Nanobody replacements at a helical face of an MpsC domain

An arginine is the most distinctive residue of this site: it projects from a helix beside methionines and an alanine, placing a positive charge at the edge of a largely nonpolar patch. The target is a bacterial Na+-translocating membrane potential-generating system MpsC domain-containing protein, possibly a single domain of it, and the binder is a 126-residue nanobody. Every structure and binding outcome here comes from computation rather than experiment.

Target sequence: MSRQIHEFNDIIRKLRKSLFGKGPERIHTVFINDMAISTLYGNLSPSEQFIAKTPAGKEMVITARTRMIQSVYATAAPEGMEKLVNAKFVHLFSDIKIEDDIAVSVFLFDRPIDQSGQIGESMDETRQST

Starting nanobody: QVQLQESGGGLVQAGGSLRLSCAASGSIFSIFLAGWYRQAPGKEREFVAGIISDGITGYADSVKGRFTISRDNAKNTVYLQMNSLKPEDTAVYYCAVNALVRTPGGRIPGRGDFYWGQGTQVTVSS

Backbone model:
Amino acid sequence: MSRQIHEFNDIIRKLRKSLFGKGPERIHTVFINDMAISTLYGNLSPSEQFIAKTPAGKEMVITARTRMIQSVYATAAPEGMEKLVNAKFVHLFSDIKIEDDIAVSVFLFDRPIDQSGQIGESMDETRQST
Amino acid sequence: QVQLQESGGGLVQAGGSLRLSCAASGSIFSIFLAGWYRQAPGKEREFVAGIISDGITGYADSVKGRFTISRDNAKNTVYLQMNSLKPEDTAVYYCAVNALVRTPGGRIPGRGDFYWGQGTQVTVSS
Repeated sequence: MSRQIHEFNDIIRKLRKSLFGKGPERIHTVFINDMAISTLYGNLSPSEQFIAKTPAGKEMVITARTRMIQSVYATAAPEGMEKLVNAKFVHLFSDIKIEDDIAVSVFLFDRPIDQSGQIGESMDETRQST
Repeated sequence: QVQLQESGGGLVQAGGSLRLSCAASGSIFSIFLAGWYRQAPGKEREFVAGIISDGITGYADSVKGRFTISRDNAKNTVYLQMNSLKPEDTAVYYCAVNALVRTPGGRIPGRGDFYWGQGTQVTVSS
């Protein structure tokens, strides 16, 4: 499970670096039922930080990131993600709070991807991943 | 990948007008943000104006009301109309775009980045 979450985060980091020229500095992901909930920290490139110094520039960065992410995820999951979690990707929900440079992505799948969907009832629930 | 060519700079007297153009070429899937930045001698590069893919624009306070950014998506070209120019507007003006390139085959987006032009000099004399 923690190895799976690590690989999940690597897929996200690689895609974000590909999209924006810079990946997030830190990613925290949890699997809950049919969702992967990822919190991404330190996302903004130096150019975006510079643009975001004004209120108008801030709104432009938010909107541009949102549009770019939606255009990429509109028809397909990130490469390797479905195979990694053994489920089909359904939707992405995402947002960014520029003031704190924190983004959230919720990856919705067609079936549970957490330990409850992997016979987790027979396992000790003390540590699944860290 | 993506090349930017600025044009339209030059020398103009205070109160005059100039129109800058930035033509983007290469294997472009989509341009999500385009903008103009400027750098005066001894100063850091500063934001001037930007436009995003859905047409929303933003301006630095120092140029608001005098400068207008626009784009022609069919030509992948961004324009900056600069009216009522002041000596303080003297700088090298840089075009920048945040764009995705096409993958081989052209069906999905490839690498994204910010691409910068080489700059065009604008000089406003009093």

Residues are numbered sequentially along each chain, not by an antibody scheme. In the starting model, the binder's CDR1 and CDR2 loops cover target M60, T63, A64, M68 and S71, and binder D54 forms a salt bridge with the arginine, R67. CDR3 reaches target S18, L19 and G21 and, with the framework, the helix carrying target S47 to I51.

Step 1. The replacement S53->W changes a CDR2 serine that only grazes target R67. The predicted call against the starting design is much better, and W53 is carried forward. The tryptophan lies against target A64, R67, M68 and S71 and hydrogen-bonds to the A64 backbone. The pose shifts: binder F32 gains target F20, A64 and R65, while binder L100 leaves target L19 and binder G112 loses its backbone bonds to target S18 and G21. The large ring probably covers helix surface that serine cannot reach, outweighing those losses.

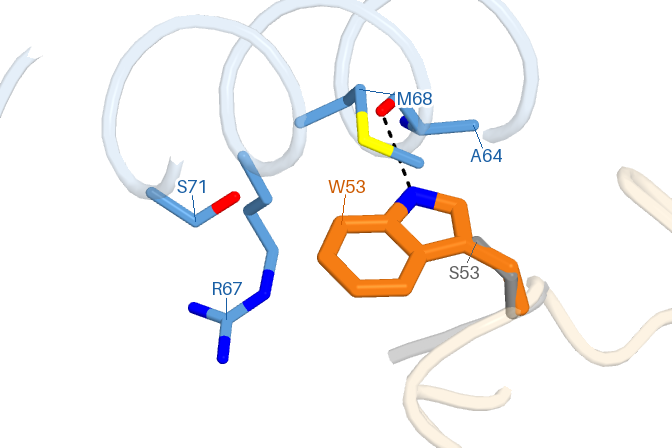
S53->W near target A64, R67, M68 and S71, with the old binder laid onto the new pose, the old side chain gray, the new one orange and target residues blue. The close-ups each come from a single predicted structure, whose polar contacts are dashed; the description keeps to bonds found in a majority of the models.

Step 2. G112->T adds a side chain to a CDR3 glycine that now has no stable target contact. With this variant, binding is expected to increase relative to the best design so far, and T112 is kept. The threonine hydrogen-bonds to the backbone of target F20, which plausibly reattaches this part of CDR3 to the target.

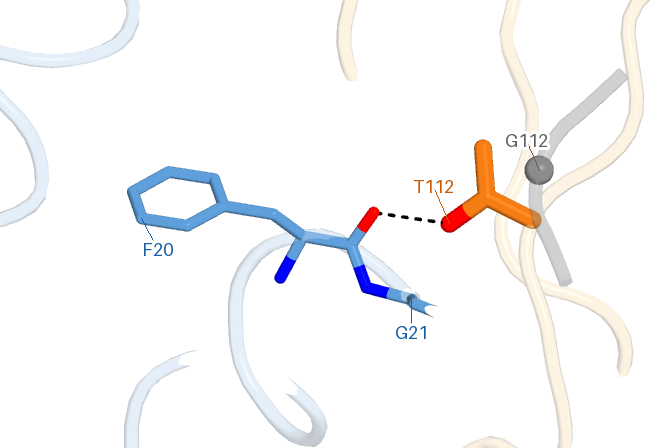
G112->T with target F20 and G21.

Step 3. I52->P replaces a CDR2 isoleucine resting on target M60, T63 and A64. The variant's predicted affinity is far lower than that of the best design so far, so I52 stays. No reliable complex is modelled, leaving no new contacts to inspect. Proline has less reach, lacks a backbone NH and restricts the chain, any of which could disturb the loop just before binder W53.

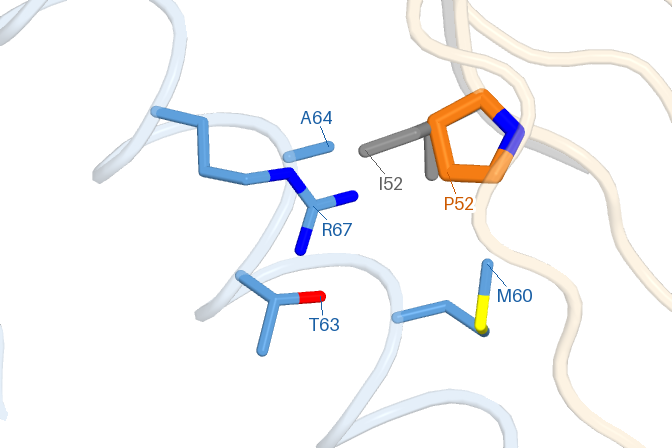
I52->P with target M60, T63, A64 and R67.

Step 4. I52->L puts an isomer in place of the same isoleucine, on target M60, T63 and A64. In the prediction, it appears to impair binding severely and is dropped. Again the binder finds no dependable placement. Leucine matches isoleucine in size and hydrophobicity, so this result and the proline one suggest a need for the particular shape of isoleucine, branched close to the backbone.

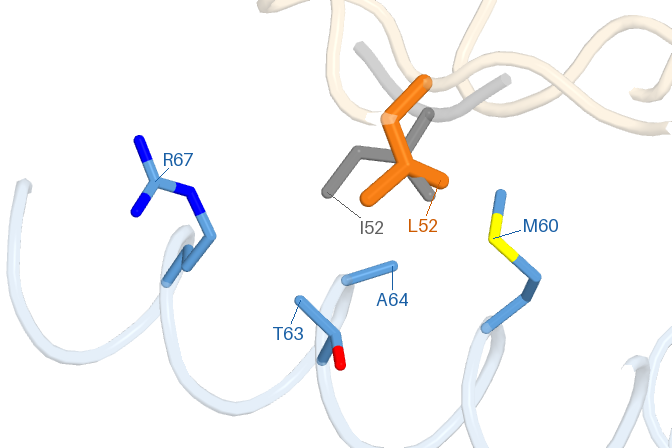
I52->L with target M60, T63, A64 and R67.

Step 5. N98->Y replaces a CDR3 asparagine that hydrogen-bonds to target S47. The computed call is much worse, and N98 remains. The tyrosine bonds to target S45 instead and leans on E48, while binder W53 picks up target S71. These contacts do not explain so large a drop, though the ring may be too bulky for this spot.

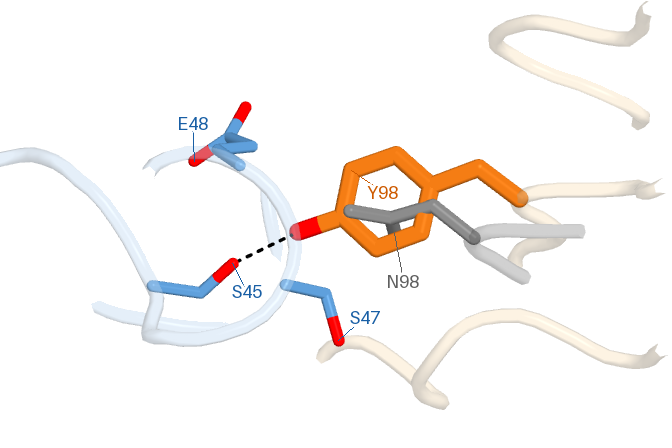
N98->Y with target S45, S47 and E48.

Step 6. F32->I alters the CDR1 phenylalanine that sits against target F20, A64, R65 and M68. Binding is expected to fall sharply relative to the best design so far, and the replacement is discarded. Isoleucine only brushes target L19 and F20. Binder T112 gains side-on contact with F20, but binder L33 loses target A64. The likely cost is that the ring's contacts disappear with little to replace them.

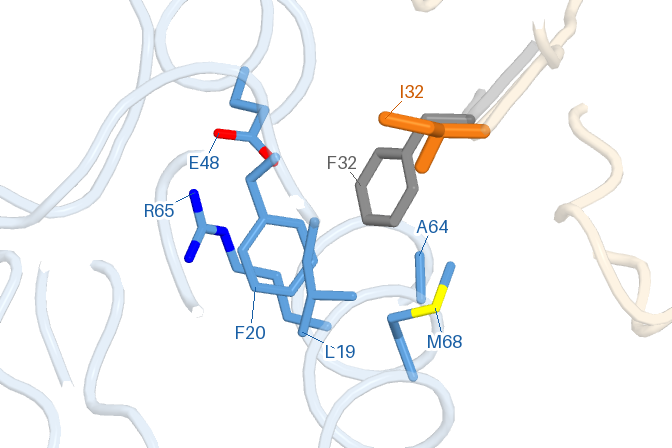
F32->I with target L19, F20, E48, A64, R65 and M68.

Step 7. G50->E changes a binder CDR2 glycine in slight contact with target M60. The modelled affinity is far below that of the best design so far, so the glycine stays. The prediction yields no trustworthy arrangement of the two chains. Glutamate may crowd the methionine and bring a negative charge to a nonpolar surface, with the acidic target E59 nearby.

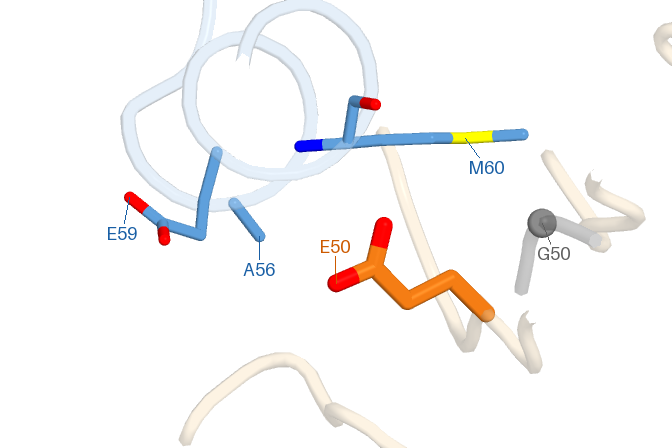
G50->E with target A56, E59 and M60.

Step 8. F32->N puts a small amide in place of the CDR1 ring that contacts target F20, A64, R65 and M68. It appears to weaken predicted binding greatly and is not retained. Asparagine makes only glancing contact with target F20 and A64, and a new contact between binder I56 and target T63 does not compensate. As with isoleucine, lost packing is the probable cause, here perhaps compounded by a polar group in greasy surroundings.

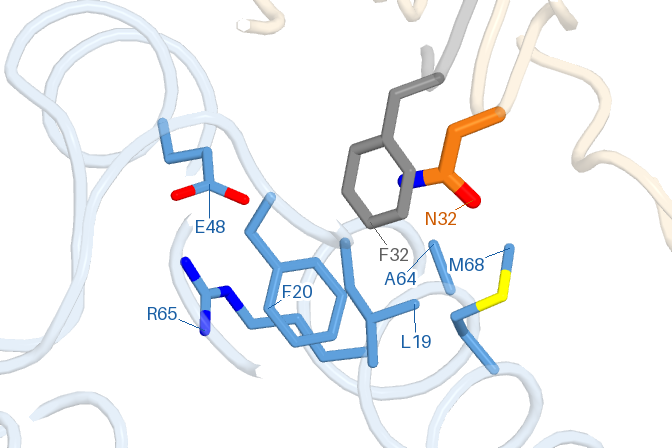
F32->N with target L19, F20, E48, A64, R65 and M68.

Step 9. N98->D converts the CDR3 asparagine bonded to target S47 into an acid of the same size. The predicted call is no real difference, and the best design so far stands. Aspartate keeps the bond and rests on S47, but sits near the like charge of target E48. Binder I108 and P109 gain target K17 and S18, respectively, binder R111 takes over from T112 in bonding to the target F20 backbone, and binder L33 loses target A64. Gains and losses may cancel. Taken with the tyrosine result, this suggests that size matters more than charge at binder position 98.

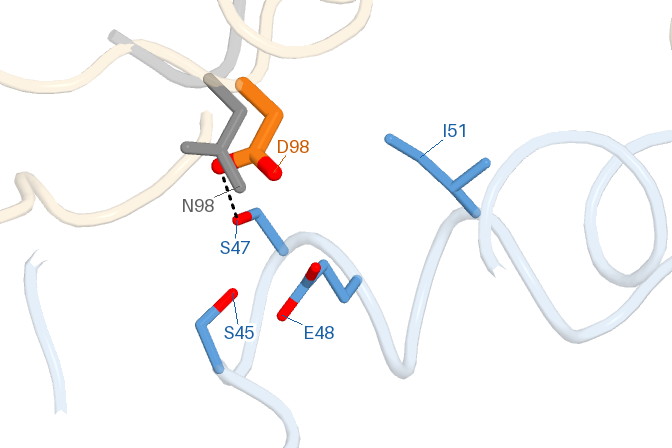
N98->D with target S45, S47, E48 and I51.

Step 10. Three binder replacements come together: F32->V, I51->R and G110->S. Beforehand, F32 contacts target F20, A64, R65 and M68, the binder's I51 in CDR2 skims target M60, and G110 in CDR3 makes a backbone hydrogen bond to target K17. With all three, binding is expected to decrease steeply, and none is kept. No convincing complex emerges. Valine resembles the isoleucine already tried at position 32, and arginine could unsettle the base of CDR2, but the blame cannot be assigned.

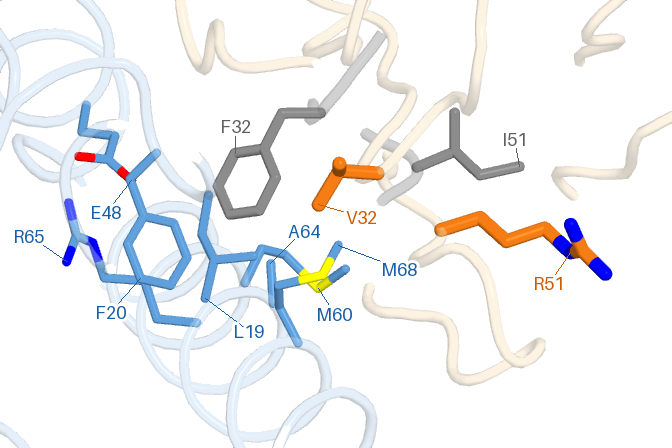
F32->V and I51->R with target L19, F20, E48, M60, A64, R65 and M68.

Step 11. G58->T replaces another CDR2 glycine that lies just within reach of target M60. The variant's computed affinity is higher than that of the best design so far, and T58 is adopted. The threonine settles against target A56. Binder F47, in the framework, regains target M60 and binder P109 meets target S18, although binder L33 loses target A64. A compact side chain probably fills a gap and extends the covered surface.

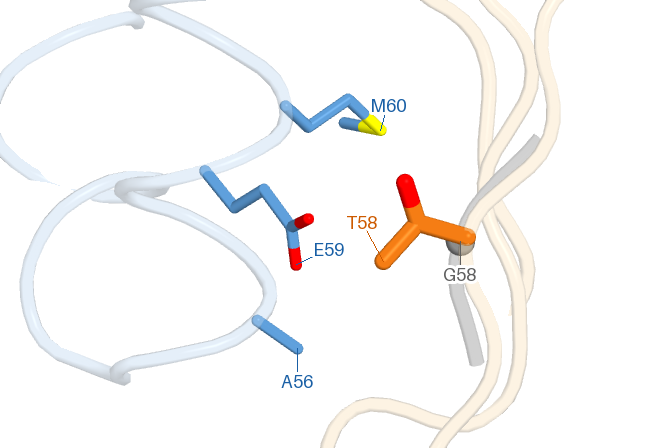
G58->T with target A56, E59 and M60.

Step 12. F32->L, G110->V and F114->L are made together. Binder F32 rests on target F20, A64, R65 and M68; in CDR3, G110 now only grazes target K17, and F114 lies on target S47, F50 and I51. The combination appears to improve predicted binding, and all three carry forward. L32 retains only target F20. V110 makes a backbone hydrogen bond to target K17 and touches S18, while L114 makes one to target S47 and still contacts S47 and F50. Binder I108 gains target K17 and S18. Binder Y37, N98 and P109 lose their links to target F50, S47 and S18, respectively. Better seating of CDR3 may offset the smaller CDR1 contact, and leucine may fit position 32 better than isoleucine or asparagine, but no single replacement can be credited.

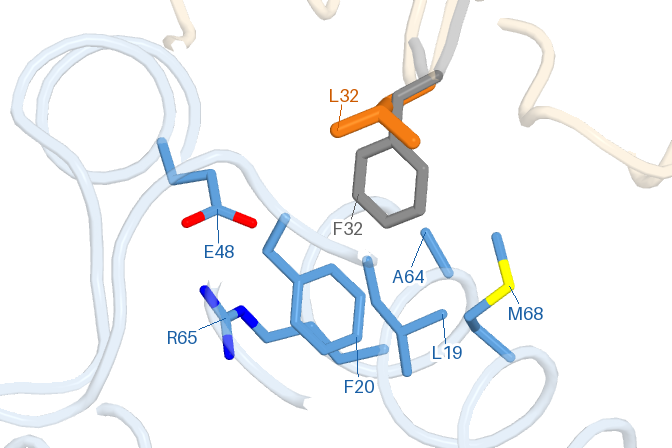
F32->L with target L19, F20, E48, A64, R65 and M68.

Step 13. L114->P changes the CDR3 leucine that contacts target S47 and F50 and bonds to S47 through its backbone. The modelled call is much worse, so L114 stays. The complex cannot be placed with confidence. Proline cannot donate a backbone hydrogen bond and offers less side chain than leucine or phenylalanine, so it may undo this attachment or distort the loop.

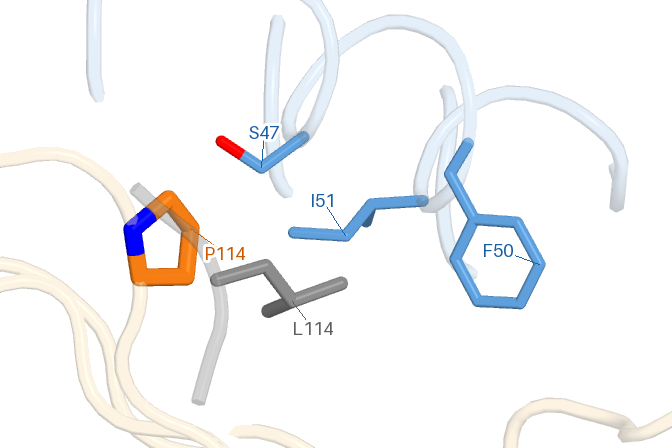
L114->P with target S47, F50 and I51.

Step 14. L32->F, L100->A and T112->L are combined. At this point binder L32 touches target F20, L100 in CDR3 touches target L19 and F20, and T112 lies against target G21. Binding is expected to decrease relative to the best design so far, and the set is rejected. F32 recovers target A64, R65 and M68 alongside F20, and L112 reaches F20, but A100 holds no lasting contact. Binder I108 comes away from target K17 and S18, and binder V110 loses its bond to K17. The loosening of CDR3 seems to outweigh the restored ring, although the individual effects are not separated.

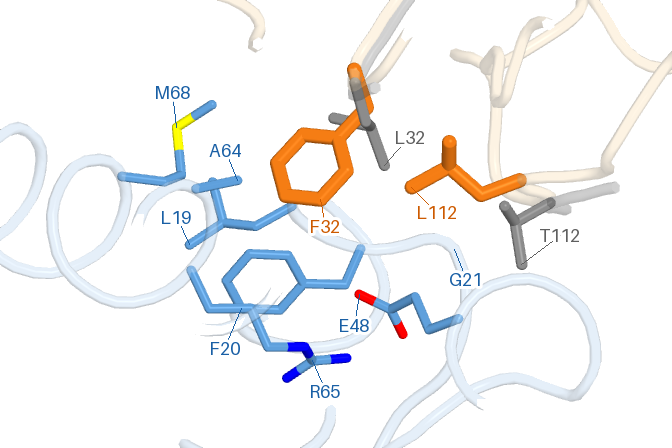
L32->F and T112->L with target L19, F20, G21, E48, A64, R65 and M68.

Step 15. I56->V, R107->E and I108->Y are tested together. Binder I56 in CDR2 contacts target T63 and R67; in CDR3, R107 sits near the like charge of target K14, and I108 lies along target K14, K17 and S18. Predicted affinity is about the same as that of the best design so far, which is retained. V56 keeps only R67, neither E107 nor Y108 engages the target steadily, and binder L100 loses target L19. Relief of charge repulsion may balance the lost packing, or these contacts may contribute little.

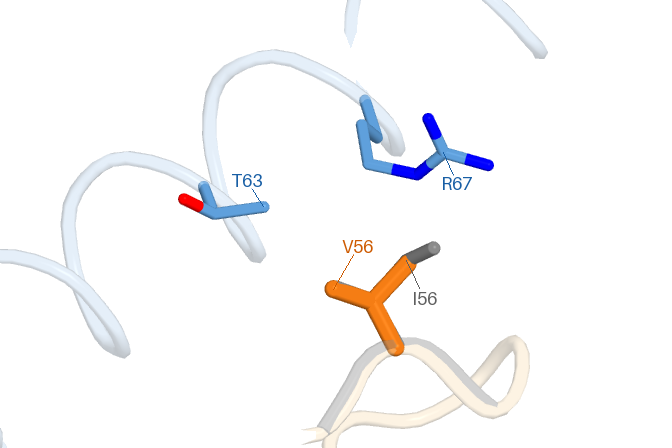
I56->V with target T63 and R67.

The best design overall comes from step 12 and carries F32->L, S53->W, G58->T, G110->V, G112->T and F114->L. Its interface is modelled with confidence, and it is predicted to bind far better than the starting design.

Final nanobody: QVQLQESGGGLVQAGGSLRLSCAASGSIFSILLAGWYRQAPGKEREFVAGIIWDGITTYADSVKGRFTISRDNAKNTVYLQMNSLKPEDTAVYYCAVNALVRTPGGRIPVRTDLYWGQGTQVTVSS

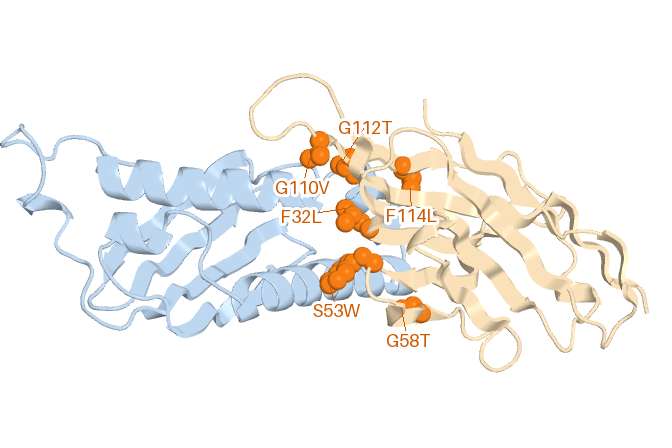
The whole final complex, with the target pale blue, the binder pale orange and side chains that differ from the start as orange spheres.

The predictions favor a binder that covers the target helix from A56 to M68 with closely fitting, mostly nonpolar side chains. Binder positions 52 and 53 appear central: isoleucine on target M60, T63 and A64, and tryptophan across A64, R67 and M68. Beside them, binder D54 keeps its salt bridge to target R67, though it is never varied, and a small threonine at binder position 58 suits target A56. Near target F20, binder position 32 takes phenylalanine, or leucine when accompanied by V110 and L114.

In CDR3, the models favor threonine at position 112 beside target F20 and G21, and a small polar residue at 98. The best design also has hydrophobic side chains at binder positions 100, 108, 110 and 114, with backbone hydrogen bonds to target K17 and S47, although these are supported mainly by combined replacements. The predictions argue against proline at binder positions 52 and 114, leucine at 52, glutamate at 50, tyrosine at 98, and isoleucine or asparagine at 32.